# Shaping an antibody against a cold-shock protein

A tryptophan lies exposed on a strand of this cold-shock protein from Chitinophaga, near other aromatic rings and a loop bearing two isoleucines and a lysine. The binder is an antibody Fv. All structures and effects on binding described here are computed, not measured.

Target: MRHAAPVSERYNGTIKWFNIIKGYGFITRDVDGLDLFVHFSDFDGLAGLFTHEGQRVSFEAEMGPKGLQARNVRRL

Starting design: VH: EVQLVESGGGLVQPGGSLRLSCSASGFTFGFSTMHWVRQVPGKGLVWISFTLYLGLLTAYADSVRGRFIISRDNAKNTLYLEMNNLRGEDTAVYYCARSFVDDEDWGQGTLVTVSS VL: DIQLTQSPDSLAVSLGERATINCKSSQSLLDERINEDDLNWYQQRPGQPPRLLIHWASTRVSGVPDRFSGSGFGTDFTLTITSLQAEDVAIYYCQQDKGITYTFGQGTKLEIK

The predicted pose of the binder on its target:
Amino acid sequence: MRHAAPVSERYNGTIKWFNIIKGYGFITRDVDGLDLFVHFSDFDGLAGLFTHEGQRVSFEAEMGPKGLQARNVRRL
Amino acid sequence: EVQLVESGGGLVQPGGSLRLSCSASGFTFGFSTMHWVRQVPGKGLVWISFTLYLGLLTAYADSVRGRFIISRDNAKNTLYLEMNNLRGEDTAVYYCARSFVDDEDWGQGTLVTVSS
Amino acid sequence: DIQLTQSPDSLAVSLGERATINCKSSQSLLDERINEDDLNWYQQRPGQPPRLLIHWASTRVSGVPDRFSGSGFGTDFTLTITSLQAEDVAIYYCQQDKGITYTFGQGTKLEIK
Repeated sequence: MRHAAPVSERYNGTIKWFNIIKGYGFITRDVDGLDLFVHFSDFDGLAGLFTHEGQRVSFEAEMGPKGLQARNVRRL
Repeated sequence: EVQLVESGGGLVQPGGSLRLSCSASGFTFGFSTMHWVRQVPGKGLVWISFTLYLGLLTAYADSVRGRFIISRDNAKNTLYLEMNNLRGEDTAVYYCARSFVDDEDWGQGTLVTVSS
Repeated sequence: DIQLTQSPDSLAVSLGERATINCKSSQSLLDERINEDDLNWYQQRPGQPPRLLIHWASTRVSGVPDRFSGSGFGTDFTLTITSLQAEDVAIYYCQQDKGITYTFGQGTKLEIK
């Protein structure tokens, strides 16, 4: 994303599952156990290609049209 | 901006072969899932095939599996459809389409006519 | 394969009025892992390639006017166009991407009465 915005708080979590065909999945967030939607394009670099159940990640969270979404996801 | 330009359509006899190309620009080609979709003039849309981002997987509609081959050349930003053993029902305008997140872009199509 | 059947095949609606297009799927399109339906709506104006309007049954794509809305669940879906405009003359298609093979409905032609 191209616009200048405040840096959001980052969280840690674990990939719950990821569907490589659709290019999306969910992350379970450590602090509250909530699941956040993640799309492959929200990963830093090519991390989404090798994402699997159990992969540890850090990310920012925002509320999207269909619930919590993860942004700027990085593998830990 | 995003541009998709199909080429290679034309008249071919039943049983013949034809290769379509889709030249892409304005986006990171390798990170996009690319599709072929066809439309018989005056009729509805029929999905043919995709090649997933980074070429990870391909899939085909049952009607073309074994006869059509989708491929991509990421160095040339080009999508291909090799069509073999063509039949009358393959007569259509063939569209190239790009999927990236919620964005979709379509070319203007190239006409393939299968007639004796 | 998942079959999609649209109704009606065509309709004529006066400018400013409401148009309603239905799509029925032979199988549930619900992805229970994300609680979303894998049903999309496309518009194809005369002489133009298709344009994606709605994904996940009800989510408008950026740049699509508010007068377009989608609803439904499982096997029954509806595209509603309110305050119909002249530029809305088109053929509308539903499309599913639940599996790895995709299908379109047969299309619904919308005309101004």

Numbering runs sequentially along each chain. Antibody residues are marked heavy or light; all others belong to the target.

## 1. Heavy L54V and light R33W

Heavy L54 in CDR-H2 touches L49, and light R33 in CDR-L1 rests against W17. What do valine and tryptophan do here?

Prediction: The pair is predicted to be neutral and is dropped. Both contacts persist, suggesting that tryptophan and arginine offer W17 comparable surfaces.

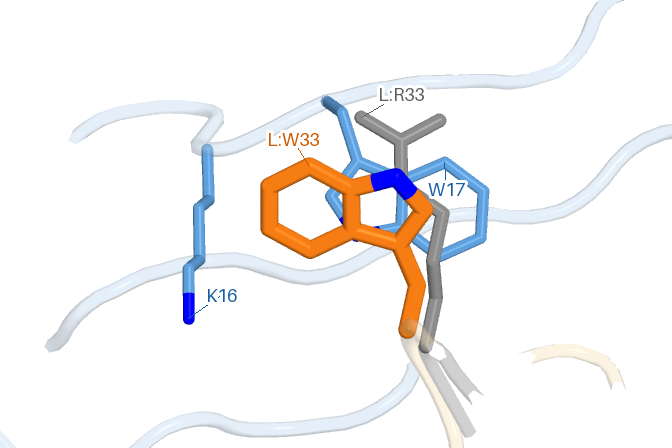
Light R33W beside K16 and W17, with the old side chain gray, the new one orange and target residues blue. Dashes in these pictures mark polar contacts in a single prediction; the description keeps to bonds found in a majority of the models.

## 2. Heavy L52T and Y53F

In CDR-H2, heavy L52 touches I21, while heavy Y53 hydrogen-bonds to the I20 backbone and contacts I20, G23 and F40. What if the hydroxyl goes and the leucine becomes threonine?

Prediction: The variant ranks about level and is not kept. Heavy T52 still meets I21, but heavy F53 shifts to L49 and heavy L56 loses its contacts. New interactions, including a hydrogen bond from heavy T33 to the I21 backbone, may compensate.

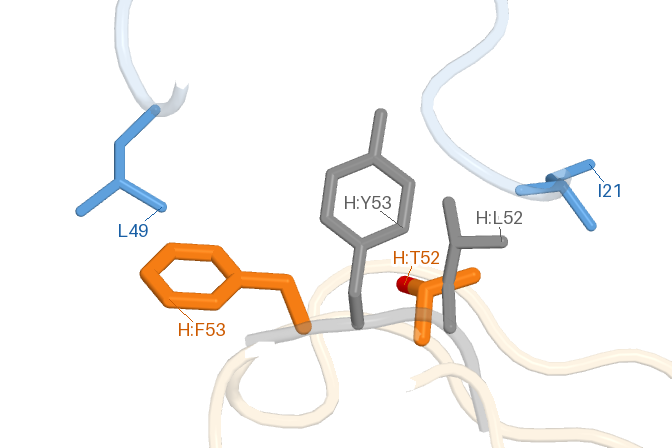
Heavy Y53F and L52T near I21 and L49, with the old binder laid onto the new pose.

## 3. Heavy L52Q and light T59A

Heavy L52 lies against I21, and light T59 in CDR-L2 grazes K66. How do glutamine and alanine fare?

Prediction: This is a poorer predicted binder, with no reliable placement on the target. Glutamine's polar amide may suit I21 badly, though either change could be responsible.

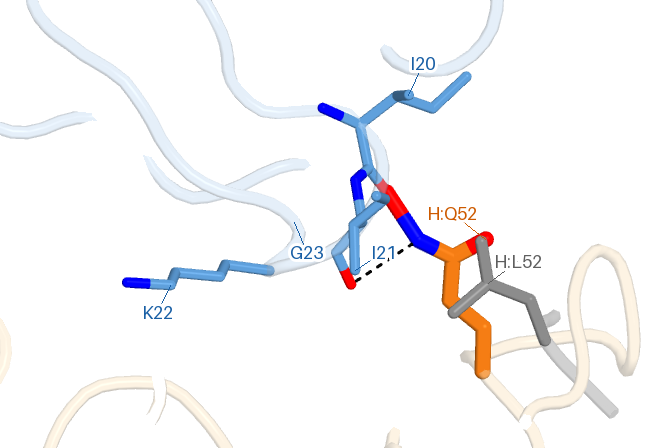
Heavy L52Q beside the target loop from I20 to G23.

## 4. Heavy L57M and light I100V

Heavy L57 in CDR-H2 only brushes I21, which light I100 in CDR-L3 contacts fully. What follows from lengthening one and shortening the other?

Prediction: The combination is predicted to be harmless, but is not adopted. Methionine reaches I21 as valine draws back, so the effects may cancel.

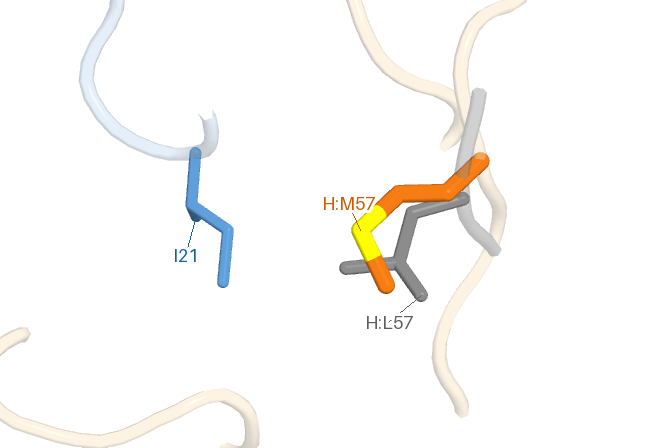
Heavy L57M next to I21.

## 5. Heavy L56D and light D97N

Heavy L56 in CDR-H2 touches I20 and L49. Light D97 in CDR-L3 holds K22 through a salt bridge and a backbone hydrogen bond. What if one gains a charge and the other loses it?

Prediction: The variant ranks lower, and its pose is uncertain. Both changes are plausible causes: aspartate brings charge to a hydrophobic patch, and asparagine cannot form the salt bridge.

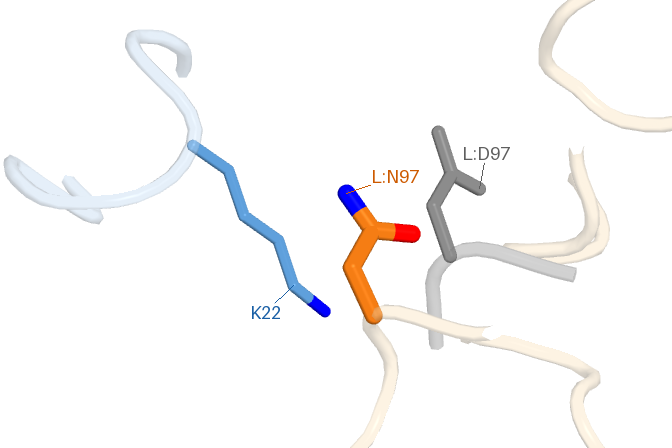
Light D97N next to K22.

## 6. Heavy L56I and light I34V

Heavy L56 meets I20 and L49, and light I34 in CDR-L1 meets W17 and F26. Do similar aliphatic side chains make a difference?

Prediction: These changes are predicted to be neutral, so the starting design remains the best so far. The contacts survive, probably because both positions stay hydrophobic.

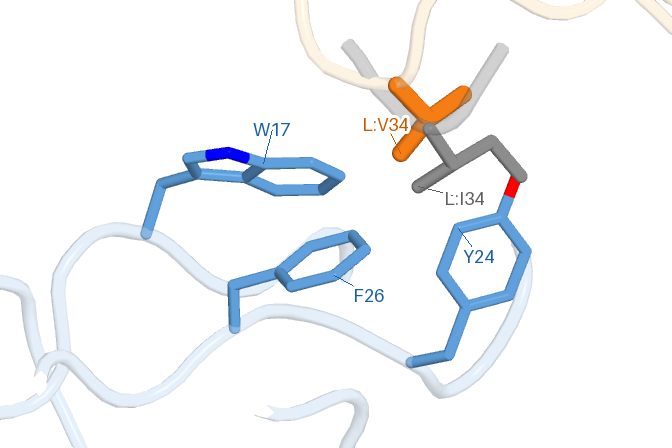
Light I34V among W17, Y24 and F26.

## 7. Heavy G30I and light I34V

Heavy G30 in CDR-H1 has no lasting contact with the target, while light I34 touches W17 and F26. How does this pairing fare?

Prediction: It is a better predicted binder and becomes the best design so far. Contacts do not explain why: heavy I30 gains none, light V34 keeps only W17, and heavy L56 loses L49. Replacing glycine might stiffen the loop, but that change is never tested alone.

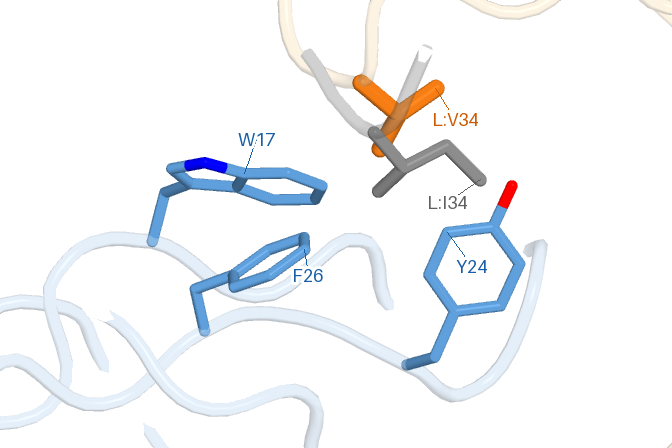
Light I34V with W17, Y24 and F26.

## 8. Heavy Y53F and light H55K

Heavy Y53 hydrogen-bonds to I20 and contacts G23 and F40, while framework residue light H55 skims K66. What do phenylalanine and lysine bring?

Prediction: Together they are predicted to be harmful, leaving no dependable pose. The missing hydroxyl may go uncompensated here, or the new lysine may repel K66.

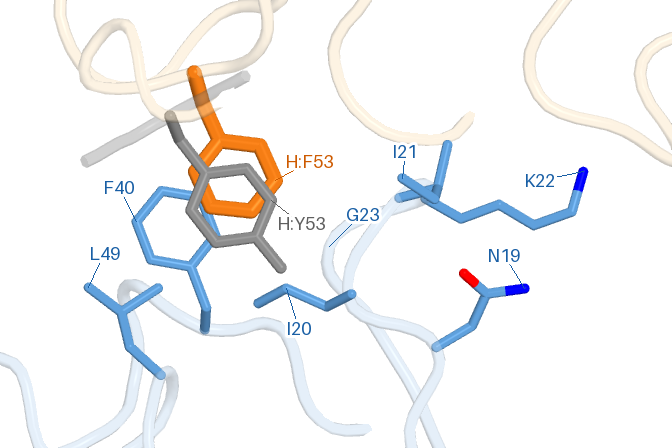
Heavy Y53F near I20, G23, F40 and L49.

## 9. Heavy F31L and V101K

Heavy F31 in CDR-H1 touches F40, and heavy V101 in CDR-H3 touches H39. What happens with leucine and lysine in their places?

Prediction: The variant ranks far higher, and both changes carry forward. Heavy L31 keeps F40, and heavy L56 regains L49. Heavy K101 lies along H39 and forms a salt bridge with D42. Lysine's long stem and charged tip seem suited to this polar edge, though the leucine may contribute too.

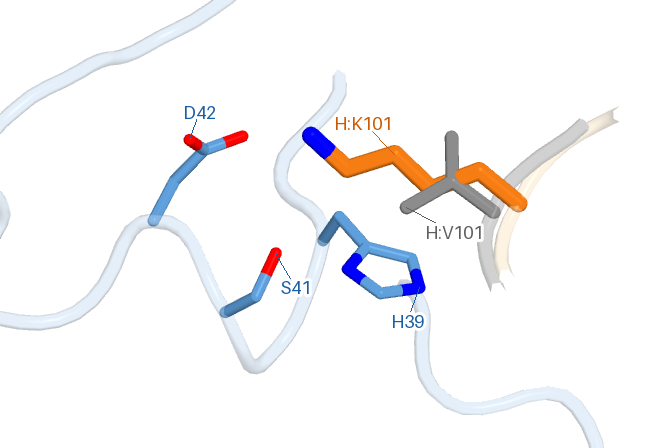
Heavy V101K beside H39, S41 and D42.

## 10. Heavy L54G and light T59S

Heavy L54 contacts L49, and light T59 now rests against K66. What comes of trimming both?

Prediction: The pair is predicted to be beneficial and is kept. Both contacts fade, but heavy I30 reaches L46, heavy Y53 reaches L49 and heavy F100 reaches F40. Less bulk may let these neighbors settle closer. The gain comes despite the loss of the D42 salt bridge.

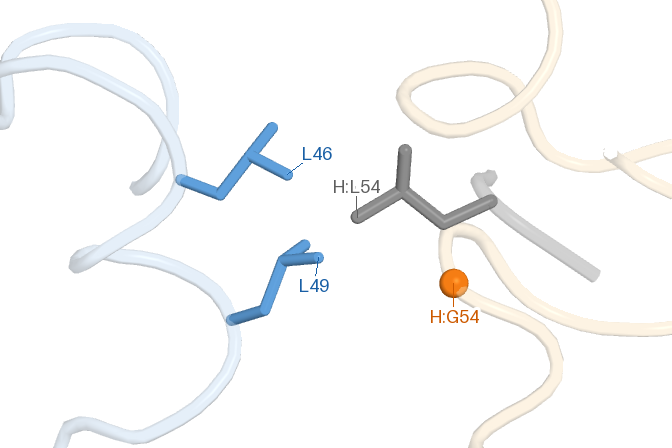
Heavy L54G near L46 and L49.

## 11. Heavy E104N and light T101P

Neither heavy E104 in CDR-H3 nor light T101 in CDR-L3 touches the target consistently. Do changes there matter?

Prediction: The result is a better predicted binder and the new best design so far. Neither position gains a contact, and heavy L57 loses one with I21, so the cause is unclear. Loop shape or overall charge may play a part.

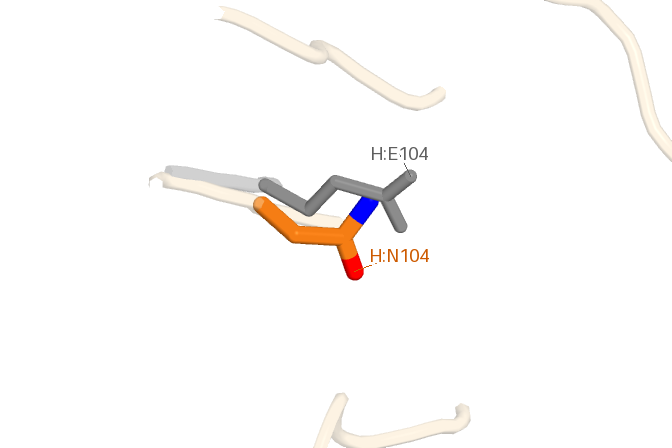
Heavy E104N, with no target residue close enough to draw.

## 12. Heavy L52Y and Y53F

Heavy L52 now touches both I20 and I21. Heavy Y53 hydrogen-bonds to I20 amid G23, F40 and L49. How do tyrosine and phenylalanine compare?

Prediction: They are predicted to be strongly deleterious, and no trustworthy pose emerges. Heavy Y53F was tolerated alongside threonine in an earlier background, so crowding by the new tyrosine is a reasonable suspect.

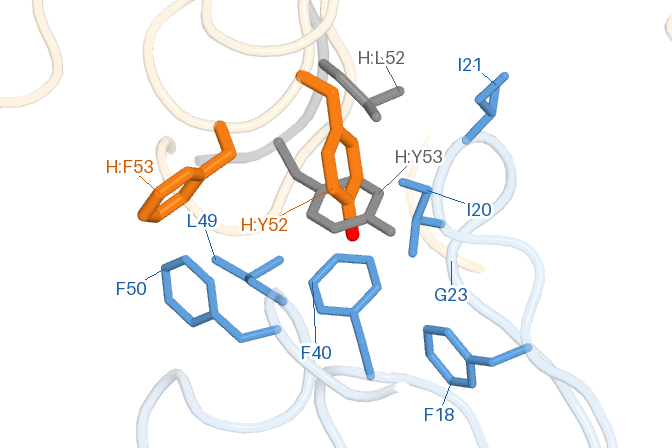
Heavy Y53F and L52Y near I20, I21, F40 and L49.

## 13. Heavy L52F and light V34F

Heavy L52 sits against I20 and I21, and light V34 against W17 and Y24. What does a phenylalanine at each position do?

Prediction: The variant ranks far lower and cannot be placed with confidence. Either ring may be too bulky for a space filled by an aliphatic side chain.

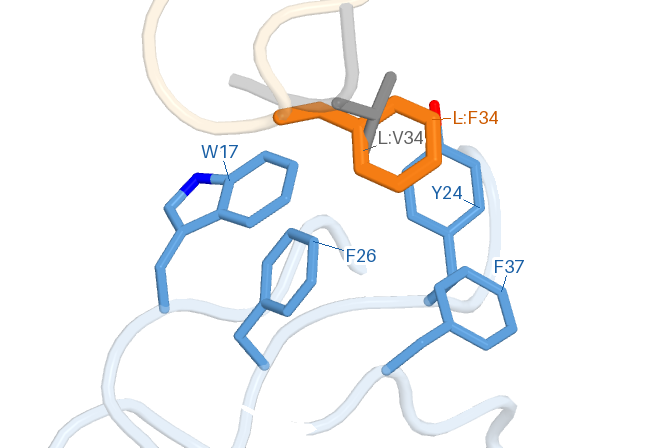
Light V34F among W17, Y24, F26 and F37.

## 14. Heavy Y53L and light R33N

Heavy Y53 spans I20, G23, F40 and L49, while light R33 lies against W17. How do smaller side chains fare?

Prediction: This is a much poorer predicted binder. Light N33 still touches W17, but heavy L53 lacks the hydrogen bond and keeps only I20, which heavy L52 and L56 both lose. The missing tyrosine is the likelier cause, though it is not isolated.

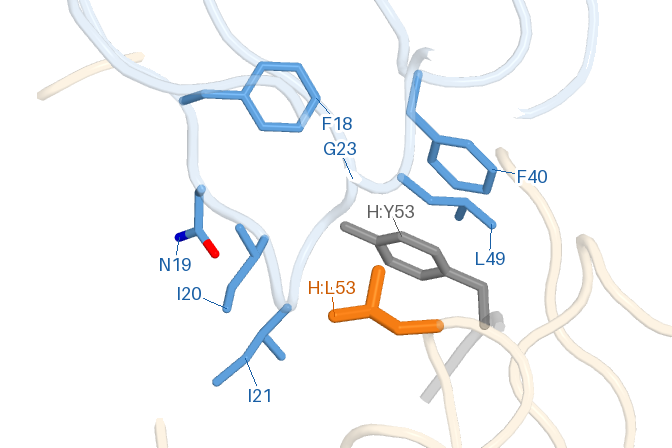
Heavy Y53L near I20, G23, F40 and L49.

## 15. Light R33K and V61A

Light R33 contacts W17, while light V61 in CDR-L2 has no regular target partner. What do lysine and alanine alter?

Prediction: They are predicted to be neutral and are left out. Lysine, also long and positive, keeps the W17 contact, and alanine makes none.

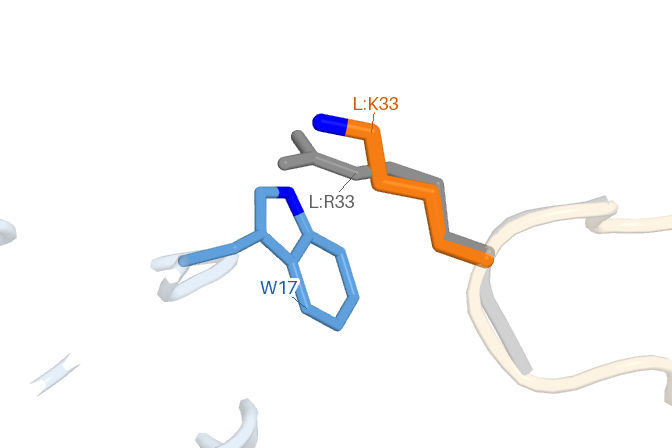
Light R33K against W17.

## 16. Heavy L31A and L52W

Heavy L31 touches F40, and heavy L52 touches I20 and I21. What if the first shrinks and the second grows?

Prediction: The pair is predicted to be very harmful, with no convincing pose. Tryptophan probably crowds the isoleucines, and alanine may fall short of F40.

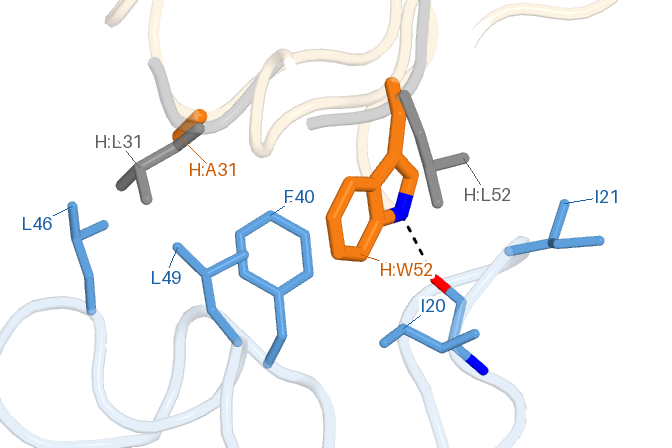
Heavy L52W and L31A near I20, I21, F40, L46 and L49.

## What the predictions favor

The best design overall is variant 11, which ranks far above the start and has a confidently modelled interface. It carries heavy G30I, F31L, L54G, V101K and E104N, and light I34V, T59S and T101P.

Final design: VH: EVQLVESGGGLVQPGGSLRLSCSASGFTFILSTMHWVRQVPGKGLVWISFTLYGGLLTAYADSVRGRFIISRDNAKNTLYLEMNNLRGEDTAVYYCARSFKDDNDWGQGTLVTVSS VL: DIQLTQSPDSLAVSLGERATINCKSSQSLLDERVNEDDLNWYQQRPGQPPRLLIHWASSRVSGVPDRFSGSGFGTDFTLTITSLQAEDVAIYYCQQDKGIPYTFGQGTKLEIK

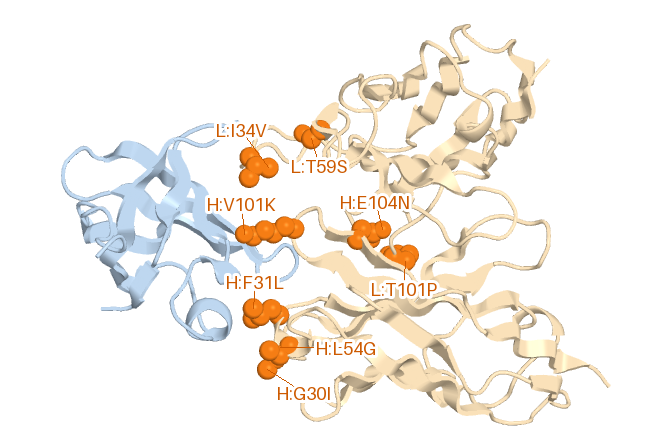
The final complex, with the target pale blue, the binder pale orange and side chains that differ from the start as orange spheres.

The predictions favor hydrophobic cover for I20 and I21, supplied by heavy F50, L52 and L56. Heavy position 52 appears to need modest size, as leucine or threonine provides. Tyrosine suits heavy position 53, combining a hydrogen bond to the I20 backbone with a ring that reaches F40 and L49. Heavy I30, L31 and F100 extend this cover over L46 and F40, with glycine at heavy position 54 perhaps making room.

At the polar edges, the favored design sets heavy K101 along H39, hydrogen-bonded to S41. Acidic residues meet the target's lysines: light D38 and D97 at K22, and light E36 at K66. W17 accepts arginine, lysine or tryptophan at light position 33, beside a compact aliphatic residue at light position 34. Light W56 covers Y24 and K66.

The predictions most consistently disfavor aromatic rings at heavy position 52. With less certainty, since changes come in pairs, they also argue against glutamine there, leucine at heavy 53, a charge at heavy 56, a ring at light 34 and losing the acid at light 97.